Q: An arginine on one of the target's helices meets a glutamate, an asparagine and a phenylalanine of the starting nanobody. The target is a bacterial helix-turn-helix domain-containing protein.

Target sequence: MTEAEVTTRARTDRDARPMSRKHLGDFHRVSLTPNEVRAIRRQSGLSQAAFAARYGLNARTLQDWEQGRAQPDGPARAYLLVILREPRAVERALAAKG

Starting nanobody: QVQLVETGGGLVQAGGSLRLSCATSGFTGRILETGWYRQAPGKERELVASINLGRYIRYADSVKGRFTISRDNAKNTISLEMNSLKPDDTAVYYCNIFTSDGPGSDNWGQGTQVTVSS

The predicted pose of the binder on its target:
């Protein structure tokens, strides 16, 4: 747990299960849940429509992800995580085509 | 229903420190996002610090190195340690959570006033 004083480290990380790499792999390869997609959007403070417009997503697709009617595929998941981590870089790259 | 109660604000001289605390209750599921926001008179509410997806911590540029966000899941509290306070940090501070089991984004409490005198 390197990013904060979050106390969720109470979970054991002893070798009671296959290496954390396998569990991390499962997390990295599992699509984001509806509320996880919403949490990423909430950080921006934008509505579904505004978020979709800013980041070049289809607004209906984003709505479907947040309501659980569809799931982001691998590339979409990766893009959402990049938006979460580096929103300014994404916005700058998208706006450069001005 | 989700309830958020912010405490710990007050009047402090520039260079001083405060610790804000947010008691959370009435939610189910896991906390996916927690954050501290602030709103100065005549300005929009802005993010101060957040923990997203349990591991991605973000600070506003104006507070990096001075503020530290933390979460205690056992006590359902979210804290903001504020050091080296500046007059520009004067605002009402709000906490917020968002959970795996439902909407939490519209639950704002009364906030806690932080006033930093020069």
């Amino acid at each position: 747990m390197t990013e904060a004083e979050v106390t969720t480290r109470a979970r054991t990380d002893r070798d009671a299960r296959p290496m954390s790499r396998k569990h991390l792999g499962d997390f990295h390869r599992v699509s984001l849940t509806p509320n996880e997609v919403r949490a990423i959007r909430r950080q921006s403070g934008l509505s579904q429509a505004a978020f979709a417009a800013r980041y070049g997503l289809n607004a209906r697709t984003l709505q479907d992800w947040e309501q659980g009617r569809a799931q982001p595929d691998g590339p979409a998941r990766a893009y959402l995580l990049v938006i979460l981590r580096e929103p300014r870089a994404v916005e700058r790259a998208l706006a450069a085509k001005g | 229903q989700v309830q958020l109660v912010e405490t710990g604000g007050g009047l402090v001289q520039a260079g001083g420190s405060l610790r804000l605390s947010c008691a959370t209750s009435g939610f189910t599921g896991r906390i996916l996002e927690t954050g501290w926001y602030r709103q100065a008179p005549g300005k929009e509410r802005e993010l101060v610090a957040s923990i997203n997806l349990g591991r991605y911590i973000r600070y506003a540029d104006s507070v990096k190195g001075r503020f530290t966000i933390s979460r205690d899941n056992a006590k359902n509290t979210i804290s903001l340690e504020m050091n080296s306070l500046k007059p520009d940090d004067t605002a009402v501070y709000y906490c917020n959570i968002f959970t795996s089991d439902g909407p939490g984004s519209d639950n704002w409490g009364q906030g806690t006033q932080v006033t930093v005198s020069s």

How are substitutions in this binder judged?

A: Structures and binding changes alike are computed predictions, not laboratory measurements. Numbering runs sequentially along each chain, without an antibody scheme.

Q: Does p.Ser100His with p.Gly104Arg, both in CDR3, weaken binding?

A: Yes, it is predicted to, so both are dropped. Binder Ser100 makes a backbone hydrogen bond to target Asn35, while binder Gly104 has no lasting contact. The mutant cannot be placed reliably, leaving the cause open.

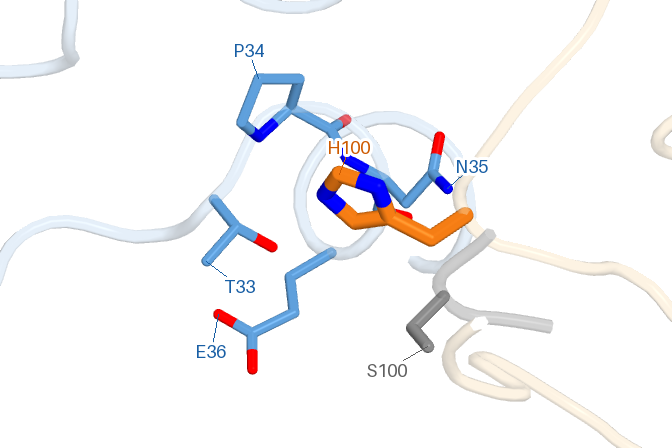
Substitution p.Ser100His, with the old side chain gray, the new one orange, and target residues including Asn35 and Glu36 blue. Throughout, dashed lines are the polar contacts of just the one model drawn; some don't hold up in repeat predictions, and the text doesn't count them.

Q: In which direction do p.Tyr56Phe in CDR2 and p.Phe98Asp in CDR3 push binding?

A: Downward, in the prediction. Binder Tyr56 rests against target Leu84 and Arg85, and binder Phe98 covers target Asn35, Arg38, Ala39 and Arg42. The new contacts are uncertain, and neither substitution can be blamed alone.

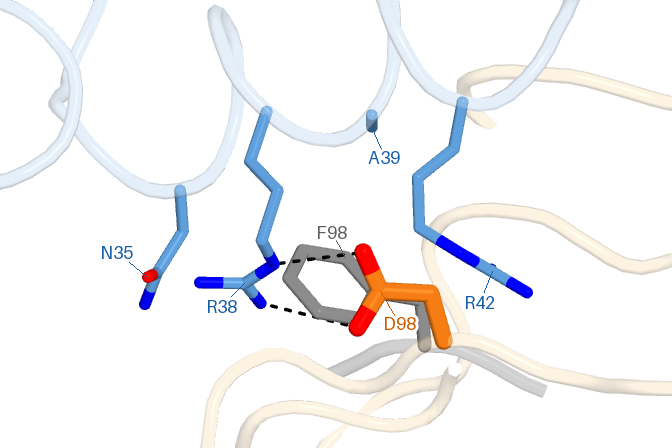
Substitution p.Phe98Asp with target Asn35, Arg38, Ala39 and Arg42.

Q: Is the CDR2 mutant p.Arg55Glu a tighter or looser binder than the start?

A: Neither; predicted affinity is similar, and the start is retained. Binder Arg55 has no consistent partner, which may explain the tolerance, though the mutant's placement is uncertain.

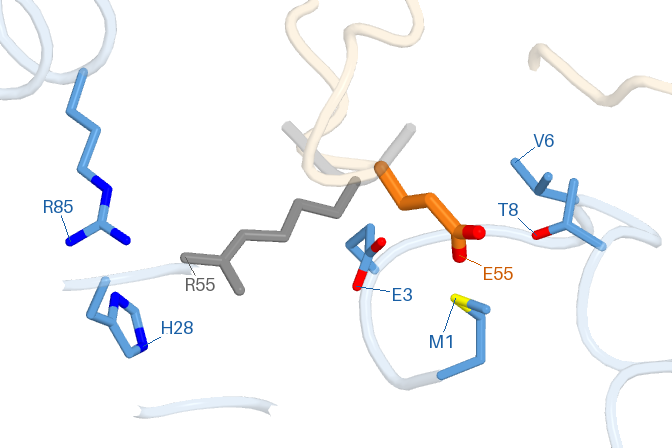
Substitution p.Arg55Glu with target Glu3, Val6 and Arg85.

Q: Does p.Phe98Ser with p.Ser100Thr weaken binding?

A: Yes, computed binding falls. The binder loses a broadly packed ring and gains a branched side chain where its backbone meets target Asn35. Without a dependable arrangement, either could be responsible.

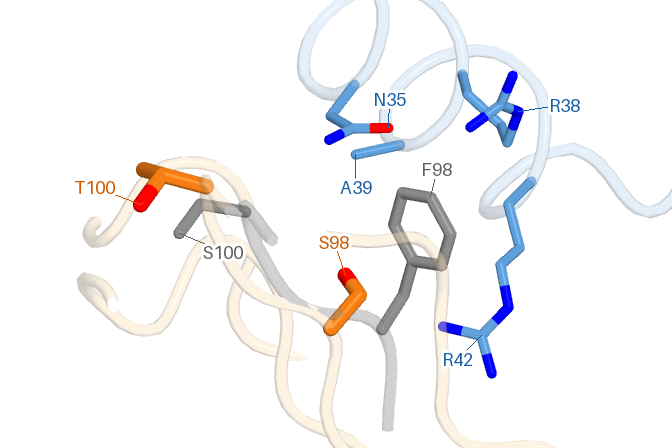
Substitutions p.Phe98Ser and p.Ser100Thr with target Asn35, Arg38 and Arg42.

Q: Which way does p.Glu33Tyr in CDR1 push binding?

A: Upward, by prediction, making this the best design so far. The glutamate's salt bridge to target Arg42 gives way to tyrosine packing against Arg42 and Gln43. The binder shifts, and its Gly102 gains a backbone hydrogen bond to target Asn35. A broad ring plausibly suits those long side chains better than a charge does here.

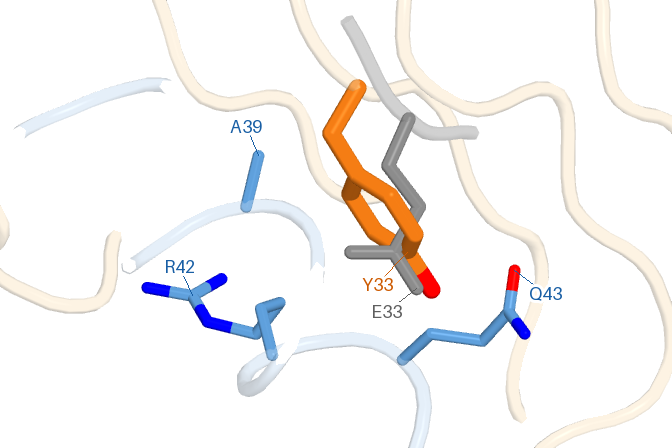
Substitution p.Glu33Tyr with target Ala39, Arg42 and Gln43.

Q: Against that design, is p.Tyr33Phe with p.Arg55Tyr tighter or looser?

A: Neither; modelled affinity is about equal, and the pair is not kept. Binder Phe33 still covers target Arg42 and Gln43 and adds Ala39, suggesting that the ring matters more than the hydroxyl. Binder position 55 goes from grazing target Val6 to having no regular partner.

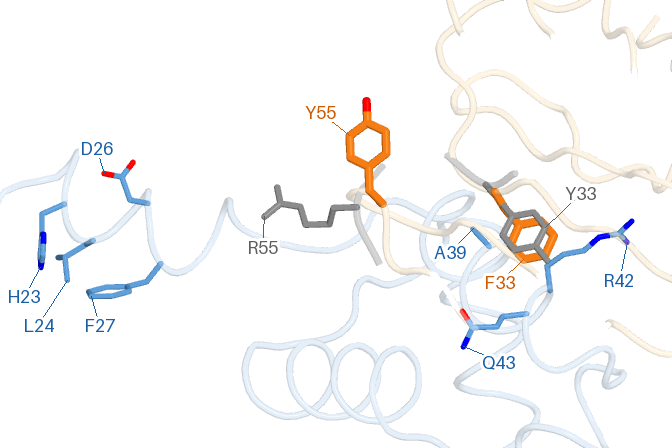
Substitutions p.Tyr33Phe and p.Arg55Tyr with target Phe27, Ala39, Arg42 and Gln43.

Q: Does p.Leu32Tyr in CDR1 weaken binding?

A: Yes, it is expected to. The leucine, which stays, lies against target Asn35 and Glu36. The mutant has no clear binding position, so contacts do not explain the loss.

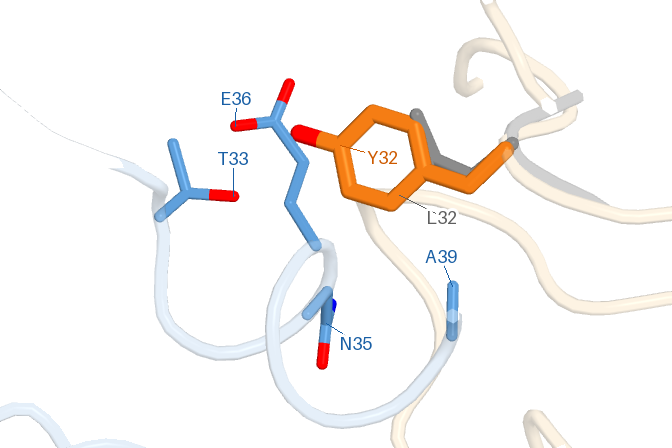
Substitution p.Leu32Tyr with target Asn35 and Glu36.

Q: Where do p.Gly54Leu in CDR2 and p.Phe98Asp push binding?

A: Upward, as modelled, and both carry forward. Where glycine had no stable contact, binder Leu54 reaches target Glu36, Ile40 and Leu84. Binder Asp98 trades the ring's packing for salt bridges to target Arg38 and Arg42. The binder resettles, its Leu53 leaving target Ile40 for Asn35. Added packing and complementary charge could each contribute.

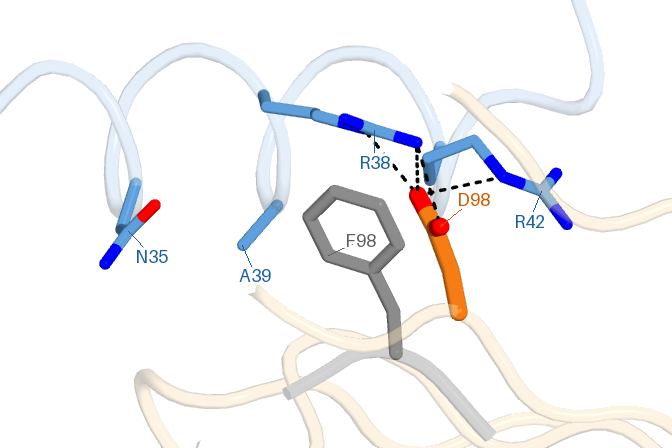
Substitution p.Phe98Asp with target Arg38 and Arg42.

Q: Relative to the best design so far, is p.Arg30Met in CDR1 with p.Tyr56Trp tighter or looser?

A: Far looser, by prediction. Binder Arg30 has no persistent contact, but binder Tyr56 lies against target Leu84 and Arg85, hydrogen bonding to Arg85 and, through its backbone, to Gln43. Tryptophan may fit poorly there, though its effect is not isolated and the new geometry is unresolved.

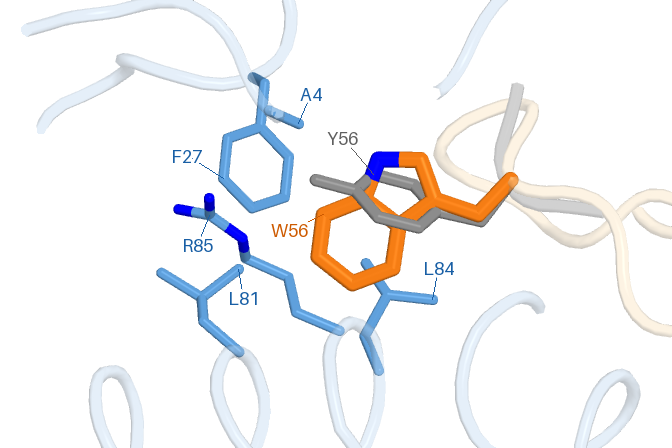
Substitution p.Tyr56Trp with target Leu81, Leu84 and Arg85.

Q: Does p.Leu32Met with p.Ser100Asp weaken binding?

A: Yes, predicted binding drops sharply. Binder Leu32 now sits against target Asn35 and Arg38, while binder Ser100 only brushes Asn35. No trustworthy complex emerges to show whether the flexible methionine or the added charge is responsible.

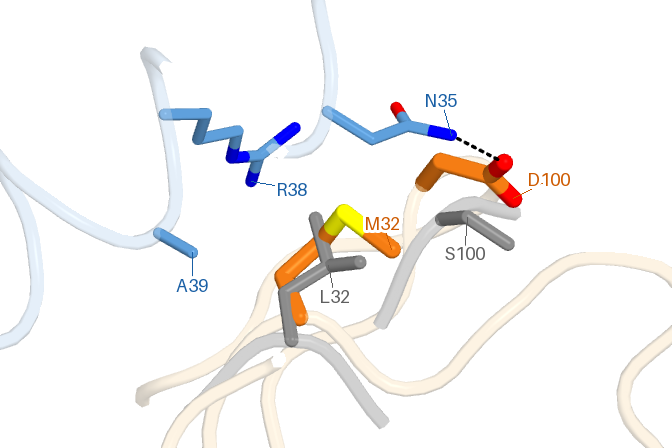
Substitutions p.Leu32Met and p.Ser100Asp with target Asn35, Arg38 and Ala39.

Q: In which direction does p.Leu32Tyr, paired with p.Asn52Thr in CDR2, push binding?

A: Upward, in the computation, and both are kept. Binder Tyr32 touches target Asn35 and Glu36 instead of Asn35 and Arg38. Binder Thr52 loses asparagine's hydrogen bond to the target's Ala39 backbone, keeps the one to Gln43, and adds packing against Leu84. The binder moves, and its Tyr37 and Asn96 gain hydrogen bonds to target Arg42. Since p.Leu32Tyr alone fares worse in an earlier design, its value probably depends on its neighbours.

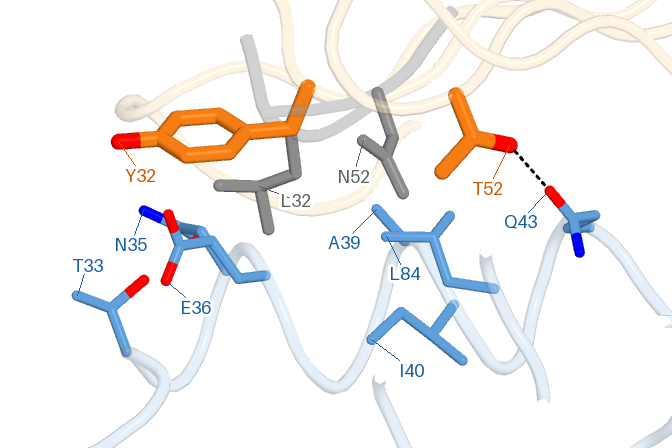
Substitutions p.Asn52Thr and p.Leu32Tyr with target Asn35, Glu36, Gln43 and Leu84.

Q: Against that design, is the CDR3 mutant p.Asn96Asp tighter or looser?

A: Looser, as predicted here, even though a hydrogen bond to target Arg42 becomes a salt bridge. The binder shifts and its Pro103 leaves target Arg38. With binder Asp98 nearby, a second negative charge may be unwelcome.

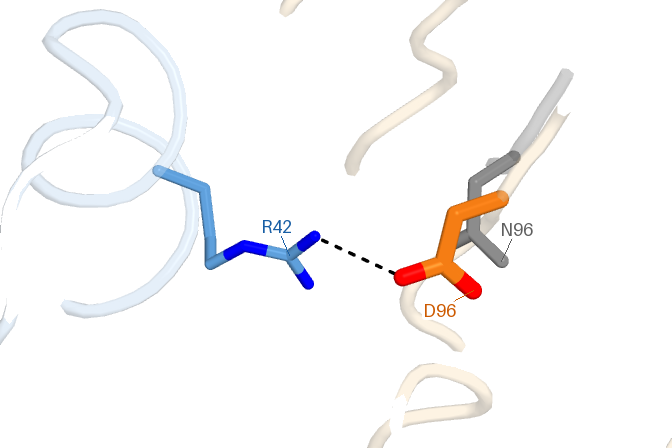
Substitution p.Asn96Asp with target Arg42.

Q: Does p.Arg55Leu with p.Arg58Lys, both in CDR2, weaken binding?

A: Yes, the computed loss is large. Binder Arg55 only skims target Arg11, whereas binder Arg58 lies along target Gln43 and Pro87 and forms a salt bridge with Glu91. Lysine keeps the charge but may miss arginine's reach and flat tip. That is tentative, with paired substitutions and an unsettled structure.

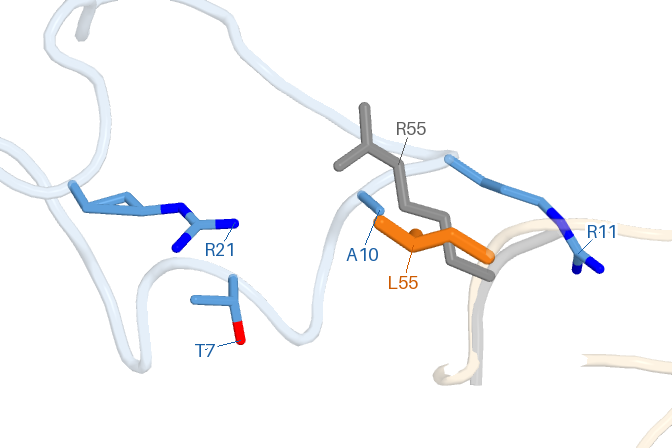
Substitution p.Arg55Leu with target Thr7, Ala10, Arg11 and Arg21.

Q: Which way does p.Asp101Ser in CDR3 push binding?

A: Nowhere; predicted binding stays about level, and the aspartate remains. The binder shifts, but neither side chain holds on to the target.

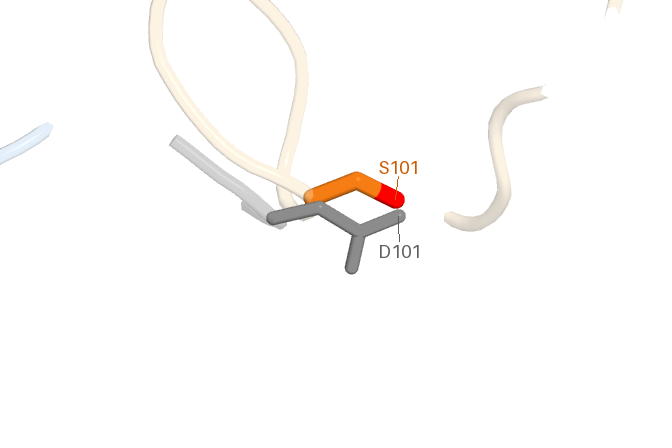
Substitution p.Asp101Ser, with no target residue near enough to draw.

Q: Is p.Tyr56Leu tighter or looser than the best design so far?

A: Looser, in the model. Leucine preserves packing against target Leu84 and Arg85 but loses the hydrogen bond to Arg85. Binder Thr52 and Arg58 also slip off target Ala39 and Pro87, respectively. New contacts with target Gln43 apparently fail to compensate.

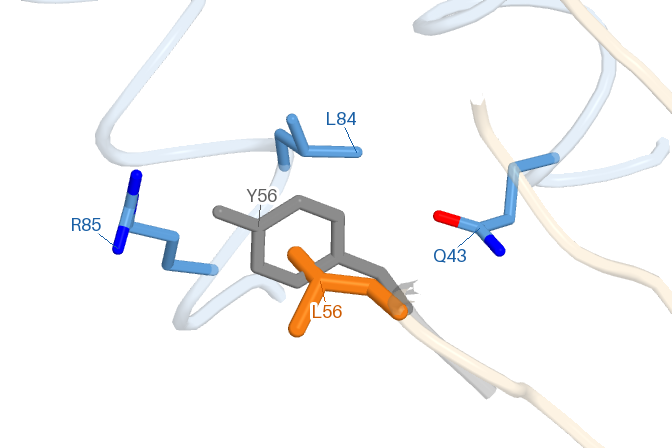
Substitution p.Tyr56Leu with target Gln43, Leu84 and Arg85.

Q: Does p.Thr52His weaken binding?

A: Yes, severely, by prediction. Binder Thr52 nestles among target Ala39, Gln43 and Leu84, hydrogen bonding to Gln43. Histidine is plausibly too bulky for that space, although its contacts cannot be established.

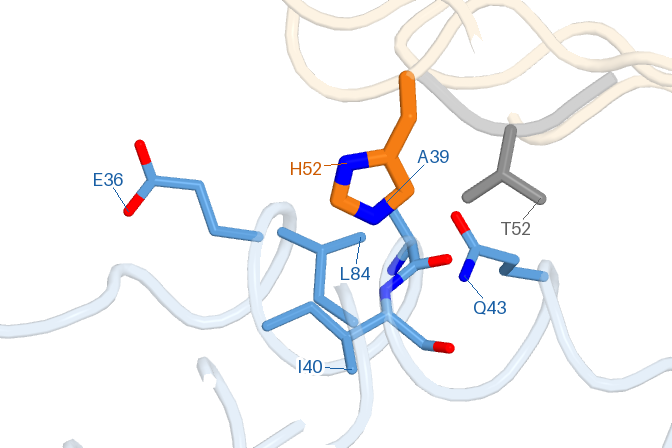
Substitution p.Thr52His with target Ala39, Gln43 and Leu84.

Q: In which direction does the reversion p.Leu54Gly push binding?

A: Upward, as computed, and it is kept. Binder Leu54 no longer contacts the target consistently, and neither does glycine. The binder repositions, and its Arg30 gains a salt bridge to target Glu36. Removing an idle side chain may let the loop settle.

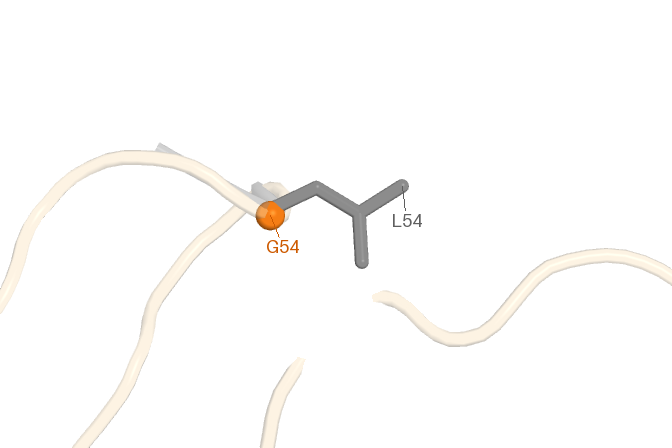
Substitution p.Leu54Gly, with no target residue near enough to draw.

Q: Which design is best overall?

A: The one carrying p.Leu32Tyr, p.Glu33Tyr, p.Asn52Thr and p.Phe98Asp. It is predicted to bind far better than the start, with a confidently modelled interface.

Final sequence: QVQLVETGGGLVQAGGSLRLSCATSGFTGRIYYTGWYRQAPGKERELVASITLGRYIRYADSVKGRFTISRDNAKNTISLEMNSLKPDDTAVYYCNIDTSDGPGSDNWGQGTQVTVSS

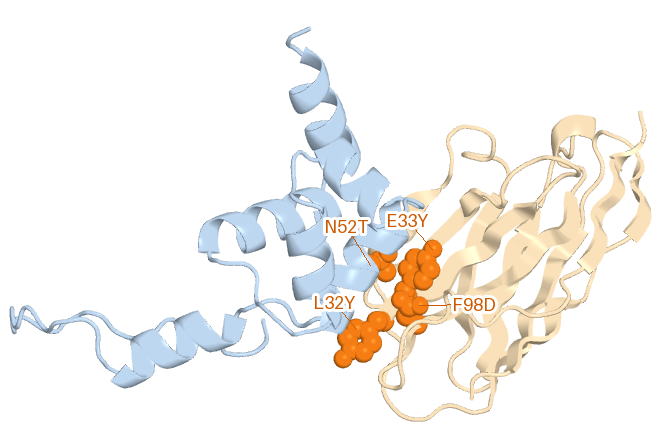
The final complex, with the target pale blue, the binder pale orange, and side chains that differ from the start as orange spheres.

Q: What does this target want from a binder?

A: The predictions favor surrounding target Arg42 with an aromatic ring at binder position 33, neutral hydrogen bonding partners at 37 and 96, and aspartate at 98, though that aspartate's benefit is never isolated. They favor a small polar residue at binder position 52 beside target Gln43, tyrosine at 56 against target Leu84 and Arg85, and probably arginine at 58. Binder Tyr32, alongside Thr52, covers target Asn35 and Glu36, while binder Arg30 and Asp61 pair with target Glu36 and Arg88, respectively.

They disfavor histidine at binder position 52, an extra acid at 96 and replacing Tyr56. Every mutant altering binder Ser100 also fares worse, though always with a second substitution present.